Designing a nanobody against a DUF1018 domain-containing protein

The starting design is a nanobody (VHH) that sits against a largely helical surface of its target, a DUF1018 domain-containing protein from Flavobacteriales. It uses all three binding loops, the CDRs, and part of its framework. Every structure here is a computed model, and every verdict on binding comes from calculation rather than experiment.

Target sequence: MITTDQIKTIQTIFSSKKKLDRDERLAYISGFFQQDIKSLKDLTKIQAIHLTRHLNGEETKQFQIYAYFDTQNPQHRALLARCHELGWVQDDNPNFVDLNRLGAWLISKRSPVKKALQDMSHKEVSKVIFAIENMIKGKYQ

Starting nanobody: EVQLVESGGGLVQTGDSLRLSCAASGSDVSIDTMAWFRQAPGKQRELVARVTSDGSTYYADFAKVRFTISRDTAKQTVYLQMSSLRPEDTAVYYCAVLLGIPAYWGQGTQVTVSS

A model of the two together, with the target as the first chain:
């Protein structure tokens, strides 16, 4: 669920950069996500991150949304750890996983489960982790 | 928020053994993957071994016979026992906690293996 700090950040960006009223902001956000968004409180934490980056002009990372994850989900944490092992990290921030690269892979032909990470069941995430682990074996053999 | 301190590196001879240690502080890392990477001059940083929270391990091919990774969860410490060291093992060895965003890395400890 979106946090109070994320809501405040988004509201500040909209008031300073877009000059939109509440209804115009919600229409903008609904178009951005292709969903009927009636309140900022309806966004997930990950949607808030993606929207914030988009509003700040970071929209060249079109596949990131598929790799958004739950930081409290142990399987998601394990998958991110495997990405560090592959070296799928940001060029300018190598301590951070490159979510755009992971997201692009998740919807590609090579992924065993072609959907966004947040939409995957536990069993489906396990298949993805196994596939990534096989790639790691190939890299370090 | 997590600080990693490696120790145990040094200059050794071919065939020697060496034990690297890495202690994590600042936050509880008991549910996270801990790992060792290495980087030789002019080469990319490469995975040596990892150990998951449930104790499962993985080793790169060059390491799986000669190196053993282990962790002491109560001490938040990961170890790399290296045996039968060779000159090609010469590198800076980095400890890591691989979790979400960001990963945390130690400063590195130099291992040099002479002929």
């Amino acid at each position: 669920m979106i946090t109070t700090d994320q809501i405040k950040t988004i509201q500040t960006i909209f008031s300073s950069k877009k000059k939109l009223d509440r209804d115009e902001r919600l229409a903008y956000i609904s178009g951005f996500f292709q969903q009927d968004i009636k309140s900022l409180k309806d966004l997930t934490k990950i949607q808030a991150i993606h929207l914030t980056r988009h509003l700040n002009g970071e929209e060249t990372k079109q596949f990131q949304i598929y790799a958004y994850f739950d930081t409290q989900n142990p399987q998601h944490r394990a998958l991110l750890a495997r990405c560090h092992e592959l070296g799928w990290v940001q060029d300018d921030n190598p301590n951070f996983v490159d979510l755009n690269r992971l997201g692009a892979w998740l919807i590609s032909k090579r992924s065993p489960v072609k959907k966004a990470l947040q939409d995957m069941s536990h069993k489906e995430v396990s298949k993805v982790i196994f596939a990534i682990e096989n790639m790691i074996k190939g890299k370090y053999q | 928020e997590v600080q990693l301190v490696e120790s145990g590196g040094g200059l050794v001879q071919t065939g020697d053994s060496l034990r690297l240690s890495c202690a994590a502080s600042g936050s509880d890392v008991s549910i996270d993957t801990m790992a060792w990477f290495r980087q030789a001059p002019g080469k990319q940083r490469e995975l040596v071994a990892r150990v998951t929270s449930d104790g499962s391990t993985y080793y790169a091919d060059f390491a799986k016979v000669r190196f053993t990774i282990s962790r002491d969860t109560a001490k938040q410490t990961v170890y790399l026992q290296m045996s039968s060291l060779r000159p090609e093992d010469t590198a800076v060895y980095y400890c890591a906690v691989l979790l979400g965003i960001p990963a945390y890395w130690g400063q590195g400890t130099q291992v040099t293996v002479s002929s």

Residues are numbered sequentially along each chain, not by an antibody scheme. In CDR1, I31 and D32 meet the target's R77, and T33 hydrogen bonds to its R82. In CDR2, R50 reaches the target's E85 and E133, while Y58 rests on its I136 and K137. CDR3 lies along the target's A81, H84 and E85 and extends to loop residues F69, N95 and F96. The framework adds contacts with the target's E85, N95, Y140 and Q141. Each candidate is made from the current lead and compared with it, beginning with this design.

Q: What happens if we change R to P at position 50, in CDR2?

A: Predicted binding is much weaker. The arginine forms salt bridges with the target's E85 and E133 and packs against E85 and R82, despite sharing R82's positive charge. With proline, the model finds no reliable placement for the nanobody. Proline removes the charge and may also distort the backbone, and this candidate cannot separate those effects.

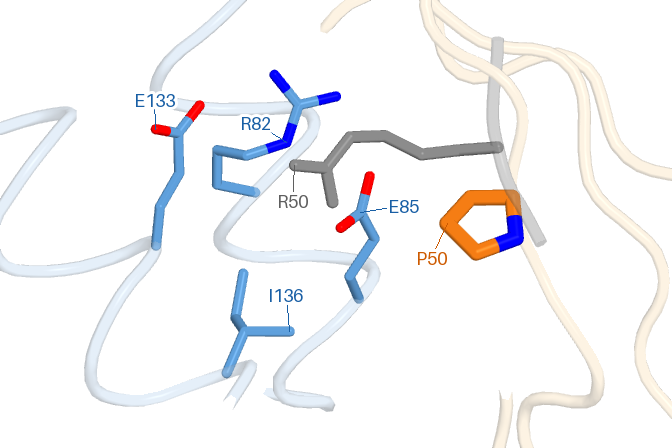
R to P at position 50, with the old side chain in gray, the new one in orange and the target's R82, E85, E133 and I136 in blue. Throughout, dashed lines are the polar contacts of just the one model drawn; the description keeps to bonds found in a majority of the models.

Q: How about R to S at the same position?

A: The modelled interaction again gets much weaker, with no trustworthy pose. Serine is easy on the backbone, but it is short and neutral. That points to the loss of arginine's reach and charge toward the target's glutamates as a cause common to both results.

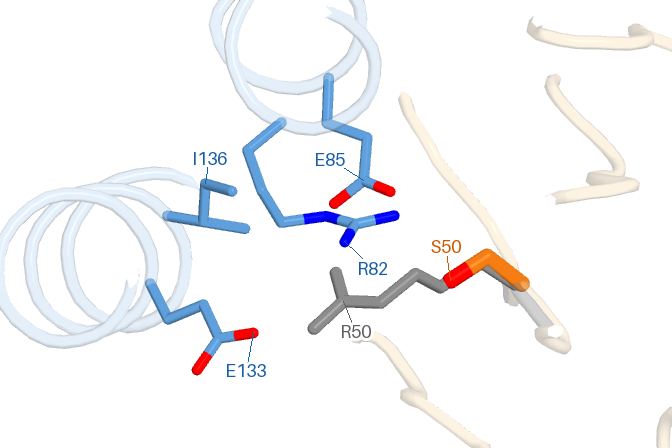
R to S at position 50, laid onto the earlier design's pose, with the target's R82, E85, E133 and I136.

Q: What does D to L at position 32, in CDR1, do?

A: It makes predicted binding far weaker. The aspartate forms a salt bridge with the target's R77, and without it the docking becomes uncertain. Leucine is similar in shape but nonpolar, so the charge pairing is probably what is missed.

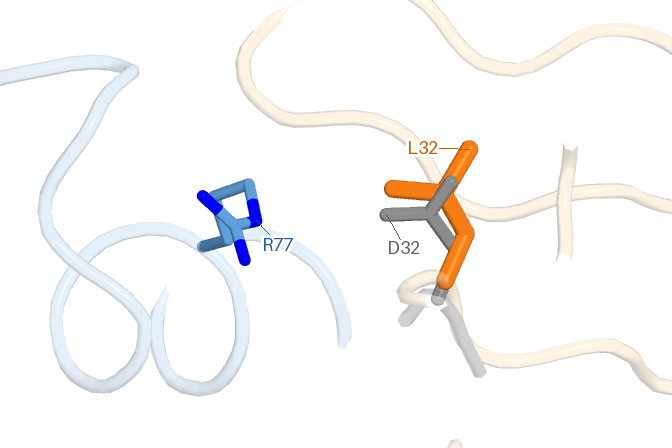
D to L at position 32, with the target's R77.

Q: What comes of G to D at position 100, in CDR3?

A: The modelled interaction gets weaker. The glycine only brushes the target's L80, H84 and V97, whereas aspartate packs against its F69, R77 and L80 and forms a salt bridge with R77. Added contacts need not help. Stripping water from a charge beside nonpolar residues may cost more than the bridge returns, or the loop may need glycine's flexibility.

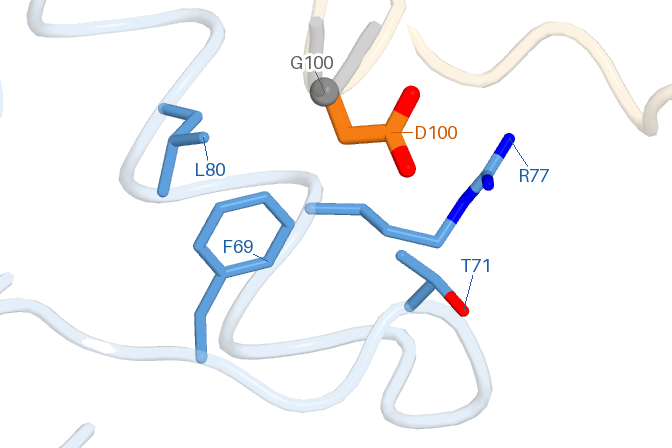
G to D at position 100, with the target's F69, T71, R77 and L80.

Q: And R to Y at position 50?

A: Predicted binding is far weaker, and no convincing complex emerges. Tyrosine offers bulk and a hydroxyl group, but cannot form salt bridges with the target's E85 or E133. Proline, serine and tyrosine differ greatly yet fare alike, which suggests that the position needs a long, positively charged side chain.

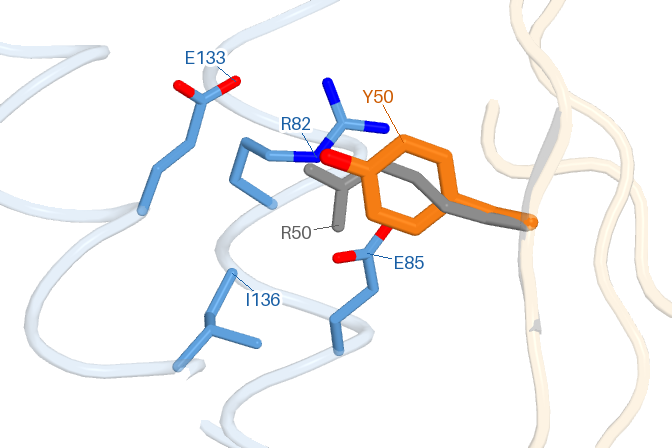
R to Y at position 50, laid onto the earlier design's pose, with the target's R82, E85, E133 and I136.

Q: What follows from S to G at position 53, in CDR2?

A: Predicted binding is stronger, and this candidate becomes the current lead. Neither residue keeps steady contact with the target. The gains appear in CDR3, where the nanobody's I101 now makes backbone hydrogen bonds to the target's H84 and V97. Glycine may let the nanobody settle differently, though the contacts do not show how.

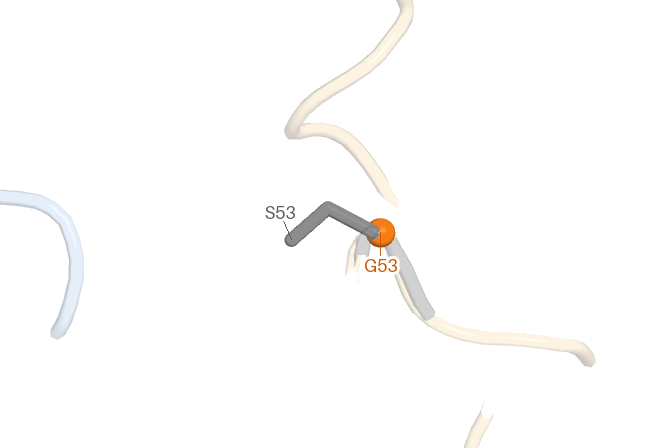
S to G at position 53, with no target residue close enough to be drawn.

Q: Suppose we change A to T at position 103, in CDR3?

A: The modelled interaction gets much weaker. The alanine packs against the target's H84, and its backbone hydrogen bonds to the backbone of the target's N95. The threonine version cannot be placed with confidence. A plausible reading is that its branched side chain crowds a spot where the chains must come close.

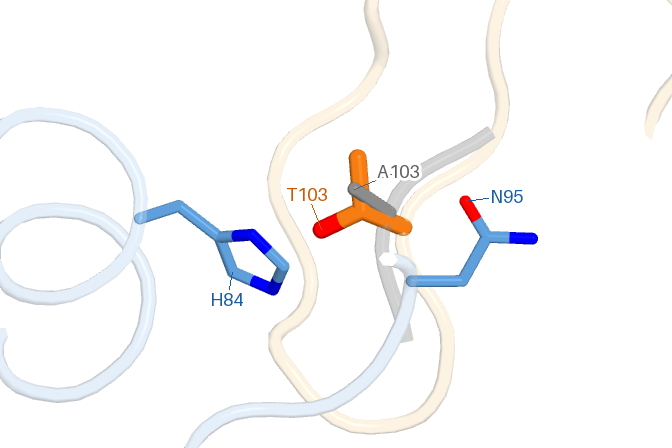
A to T at position 103, with the target's H84 and N95.

Q: Where does L to F at position 98, in CDR3, take us?

A: The modelled interaction gets stronger, so the mutation joins G53 in the current lead. In the preceding lead, leucine packs against the target's A81 and H84. Phenylalanine keeps those contacts and reaches E85, probably because its broad ring covers more of the helix.

Elsewhere, the nanobody's F37 gains packing on the target's E85. Its D32 switches salt bridge partners from R77 to R82 and touches A78, while its W105 loses a hydrogen bond to the target's N95.

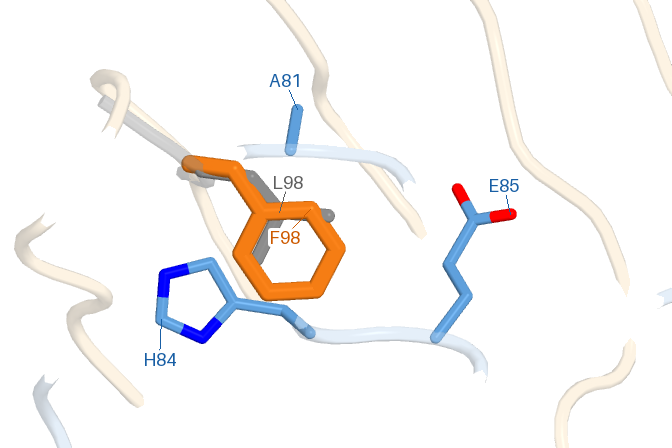
L to F at position 98, with the target's A81, H84 and E85.

Q: What about L to M next door, at position 99?

A: Predicted binding is weaker, and leucine stays. Both side chains only graze the target's R77. The nanobody's A103 gains packing on the target's N95, but its F98 loses touch with E85. Flexible methionine might support the loop less well, though these small shifts give no firm explanation.

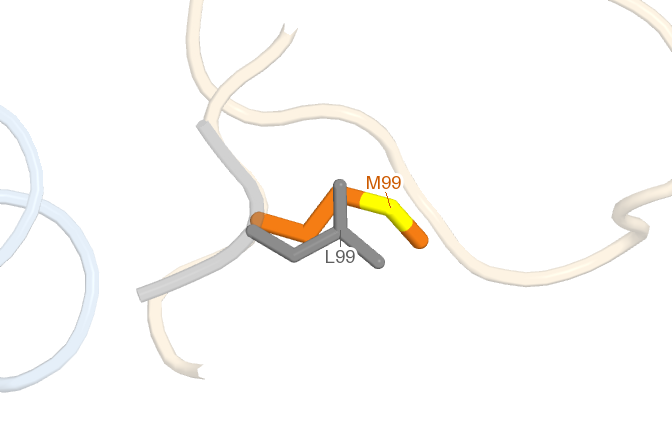
L to M at position 99, with no target residue near enough to be drawn.

Q: How does F to V at position 98 fare?

A: The modelled interaction gets far weaker, leaving no dependable pose. Valine is probably too short to cover the target's A81, H84 and E85 as the ring does. Since phenylalanine also outperforms leucine, the results fit a preference for a large nonpolar side chain here.

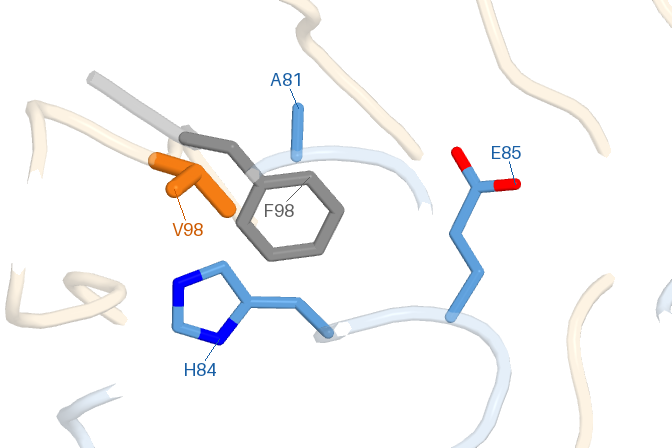
F to V at position 98, laid onto the earlier design's pose, with the target's A81, H84 and E85.

Q: What is the effect of I to L at position 31, in CDR1?

A: Predicted binding is stronger, and the current lead now carries L31, G53 and F98. By this stage the isoleucine has no lasting contact with the target, and leucine makes none either. The nanobody's D32 returns to the target's R77, leaving A78 and R82. Its T33 gains packing on the target's A81, its R50 regains the salt bridge with E133, and its F98 loses contact with E85. Moving the side chain's branch point may help indirectly, by adjusting how CDR1 sits.

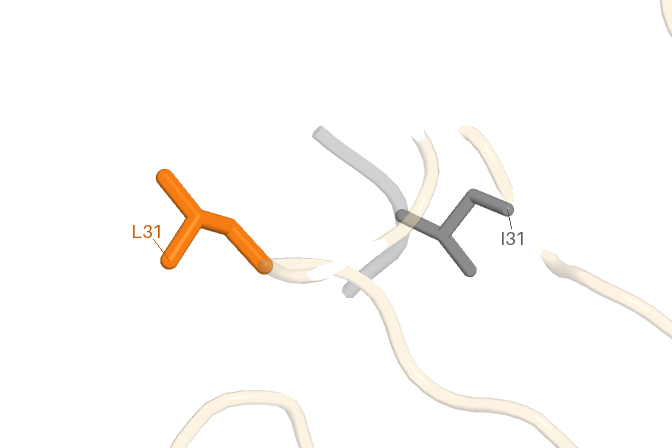
I to L at position 31, with the old binder laid onto the new pose and no target residue close enough to be drawn.

Q: What if we change A to Q at position 103?

A: Predicted binding is much weaker, and the model cannot settle on a pose. Glutamine is longer than threonine and is not branched next to the backbone, yet the result is similar. Both are larger and more polar than alanine, so either size or polarity may disturb the close fit against the target's H84 and N95.

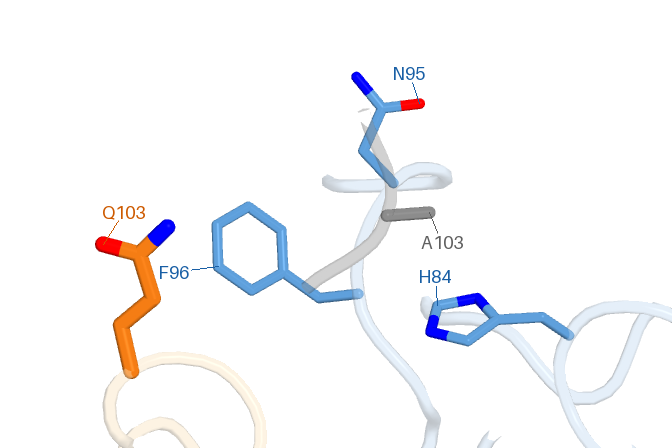
A to Q at position 103, laid onto the earlier design's pose, with the target's H84, N95 and F96.

Q: How does the design respond to P to R at position 102, in CDR3?

A: The modelled interaction gets stronger, and R102 is carried into the current lead. Proline and arginine both pack against the target's F96. Nearby, the nanobody's F98 recovers its contact with the target's E85, and its I101 packs on V97. Lost are the nanobody's T33 packing on A81, its R50 bridge to E133 and its on-and-off W105 hydrogen bond to N95. Arginine may lie well against the aromatic ring, or removing proline may let CDR3 seat better.

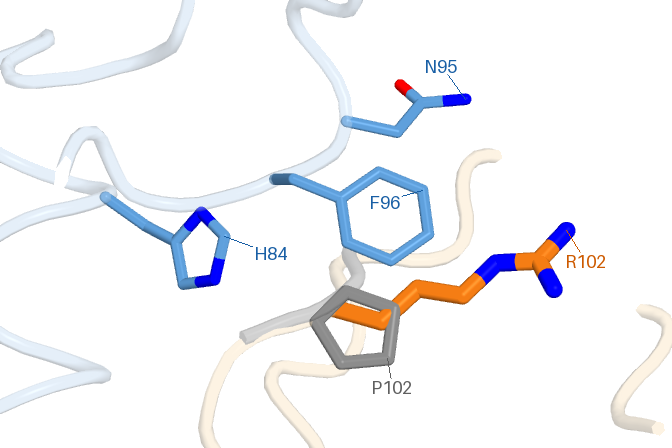
P to R at position 102, with the target's H84, N95 and F96.

Q: What about R to Q at position 102?

A: Predicted binding is about the same, so arginine stays. Glutamine packs against the target's F96 too. Positive charge therefore seems unnecessary, and the gain over proline more likely reflects a freer backbone or a longer side chain.

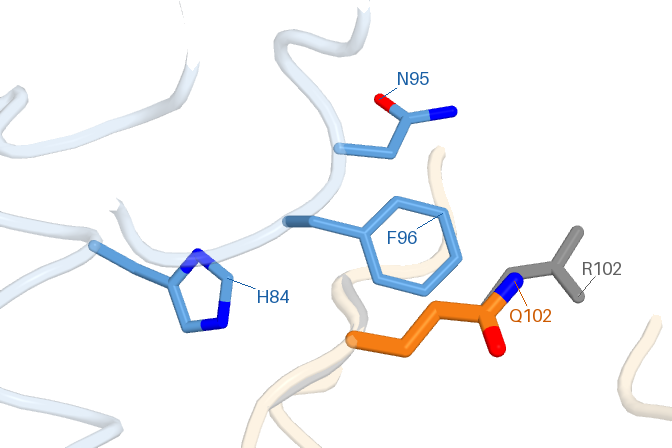
R to Q at position 102, with the target's H84, N95 and F96.

Q: What does L to F at position 99 bring?

A: The modelled interaction is essentially unchanged, and the current lead keeps leucine. Phenylalanine likewise only skims the target's R77, though the nanobody's W105 regains its hydrogen bond to the target's N95. With so little contact here, a ring has little to gain. Why it is tolerated better than methionine remains unclear.

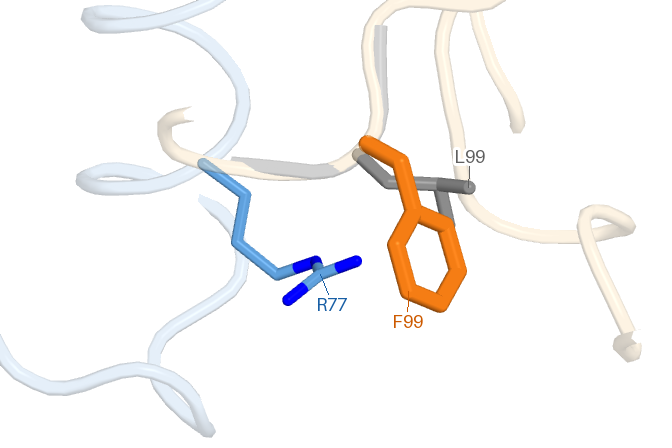
L to F at position 99, with the target's R77.

The best design overall combines I to L at position 31, S to G at position 53, L to F at position 98 and P to R at position 102. Its predicted binding is much stronger than the starting design's, and its interface is modelled with confidence.

Final nanobody: EVQLVESGGGLVQTGDSLRLSCAASGSDVSLDTMAWFRQAPGKQRELVARVTGDGSTYYADFAKVRFTISRDTAKQTVYLQMSSLRPEDTAVYYCAVFLGIRAYWGQGTQVTVSS

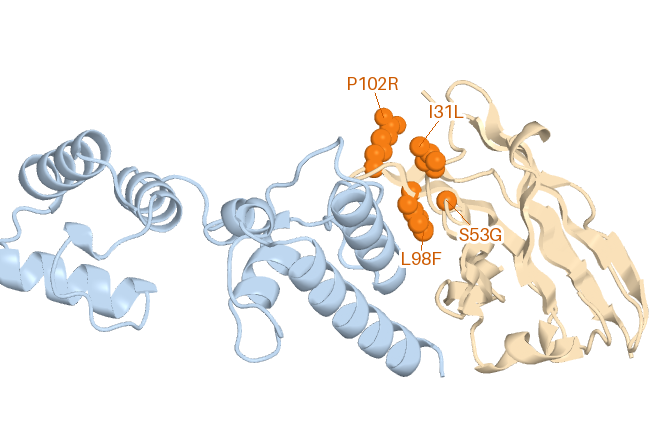
The whole final complex, with the target in pale blue, the nanobody in pale orange and the side chains that differ from the start as orange spheres.

So what does this target want from a binder? The predictions favor complementary charges: an aspartate at nanobody position 32 for the target's R77, and an arginine at position 50 for its E85. They favor a large nonpolar side chain at position 98, phenylalanine being the best tried, over the target's A81, H84 and E85.

They also favor a closely seated CDR3. The nanobody's G100, I101 and A103 make backbone hydrogen bonds to the target's H84, V97 and N95, and I101 packs against the target's F69, F96, V97 and L99. Position 102 accepts arginine or glutamine beside the target's F96. Away from direct contact, leucine at 31 and glycine at 53 are preferred. The nanobody's T33, E46, L47, Y58 and D61 complete the interface, but no candidate tests them.

The predictions argue against giving up the charge at nanobody position 32 or 50, shrinking position 98, enlarging position 103 with a polar side chain, or placing aspartate at 100, methionine at 99 or proline at 102.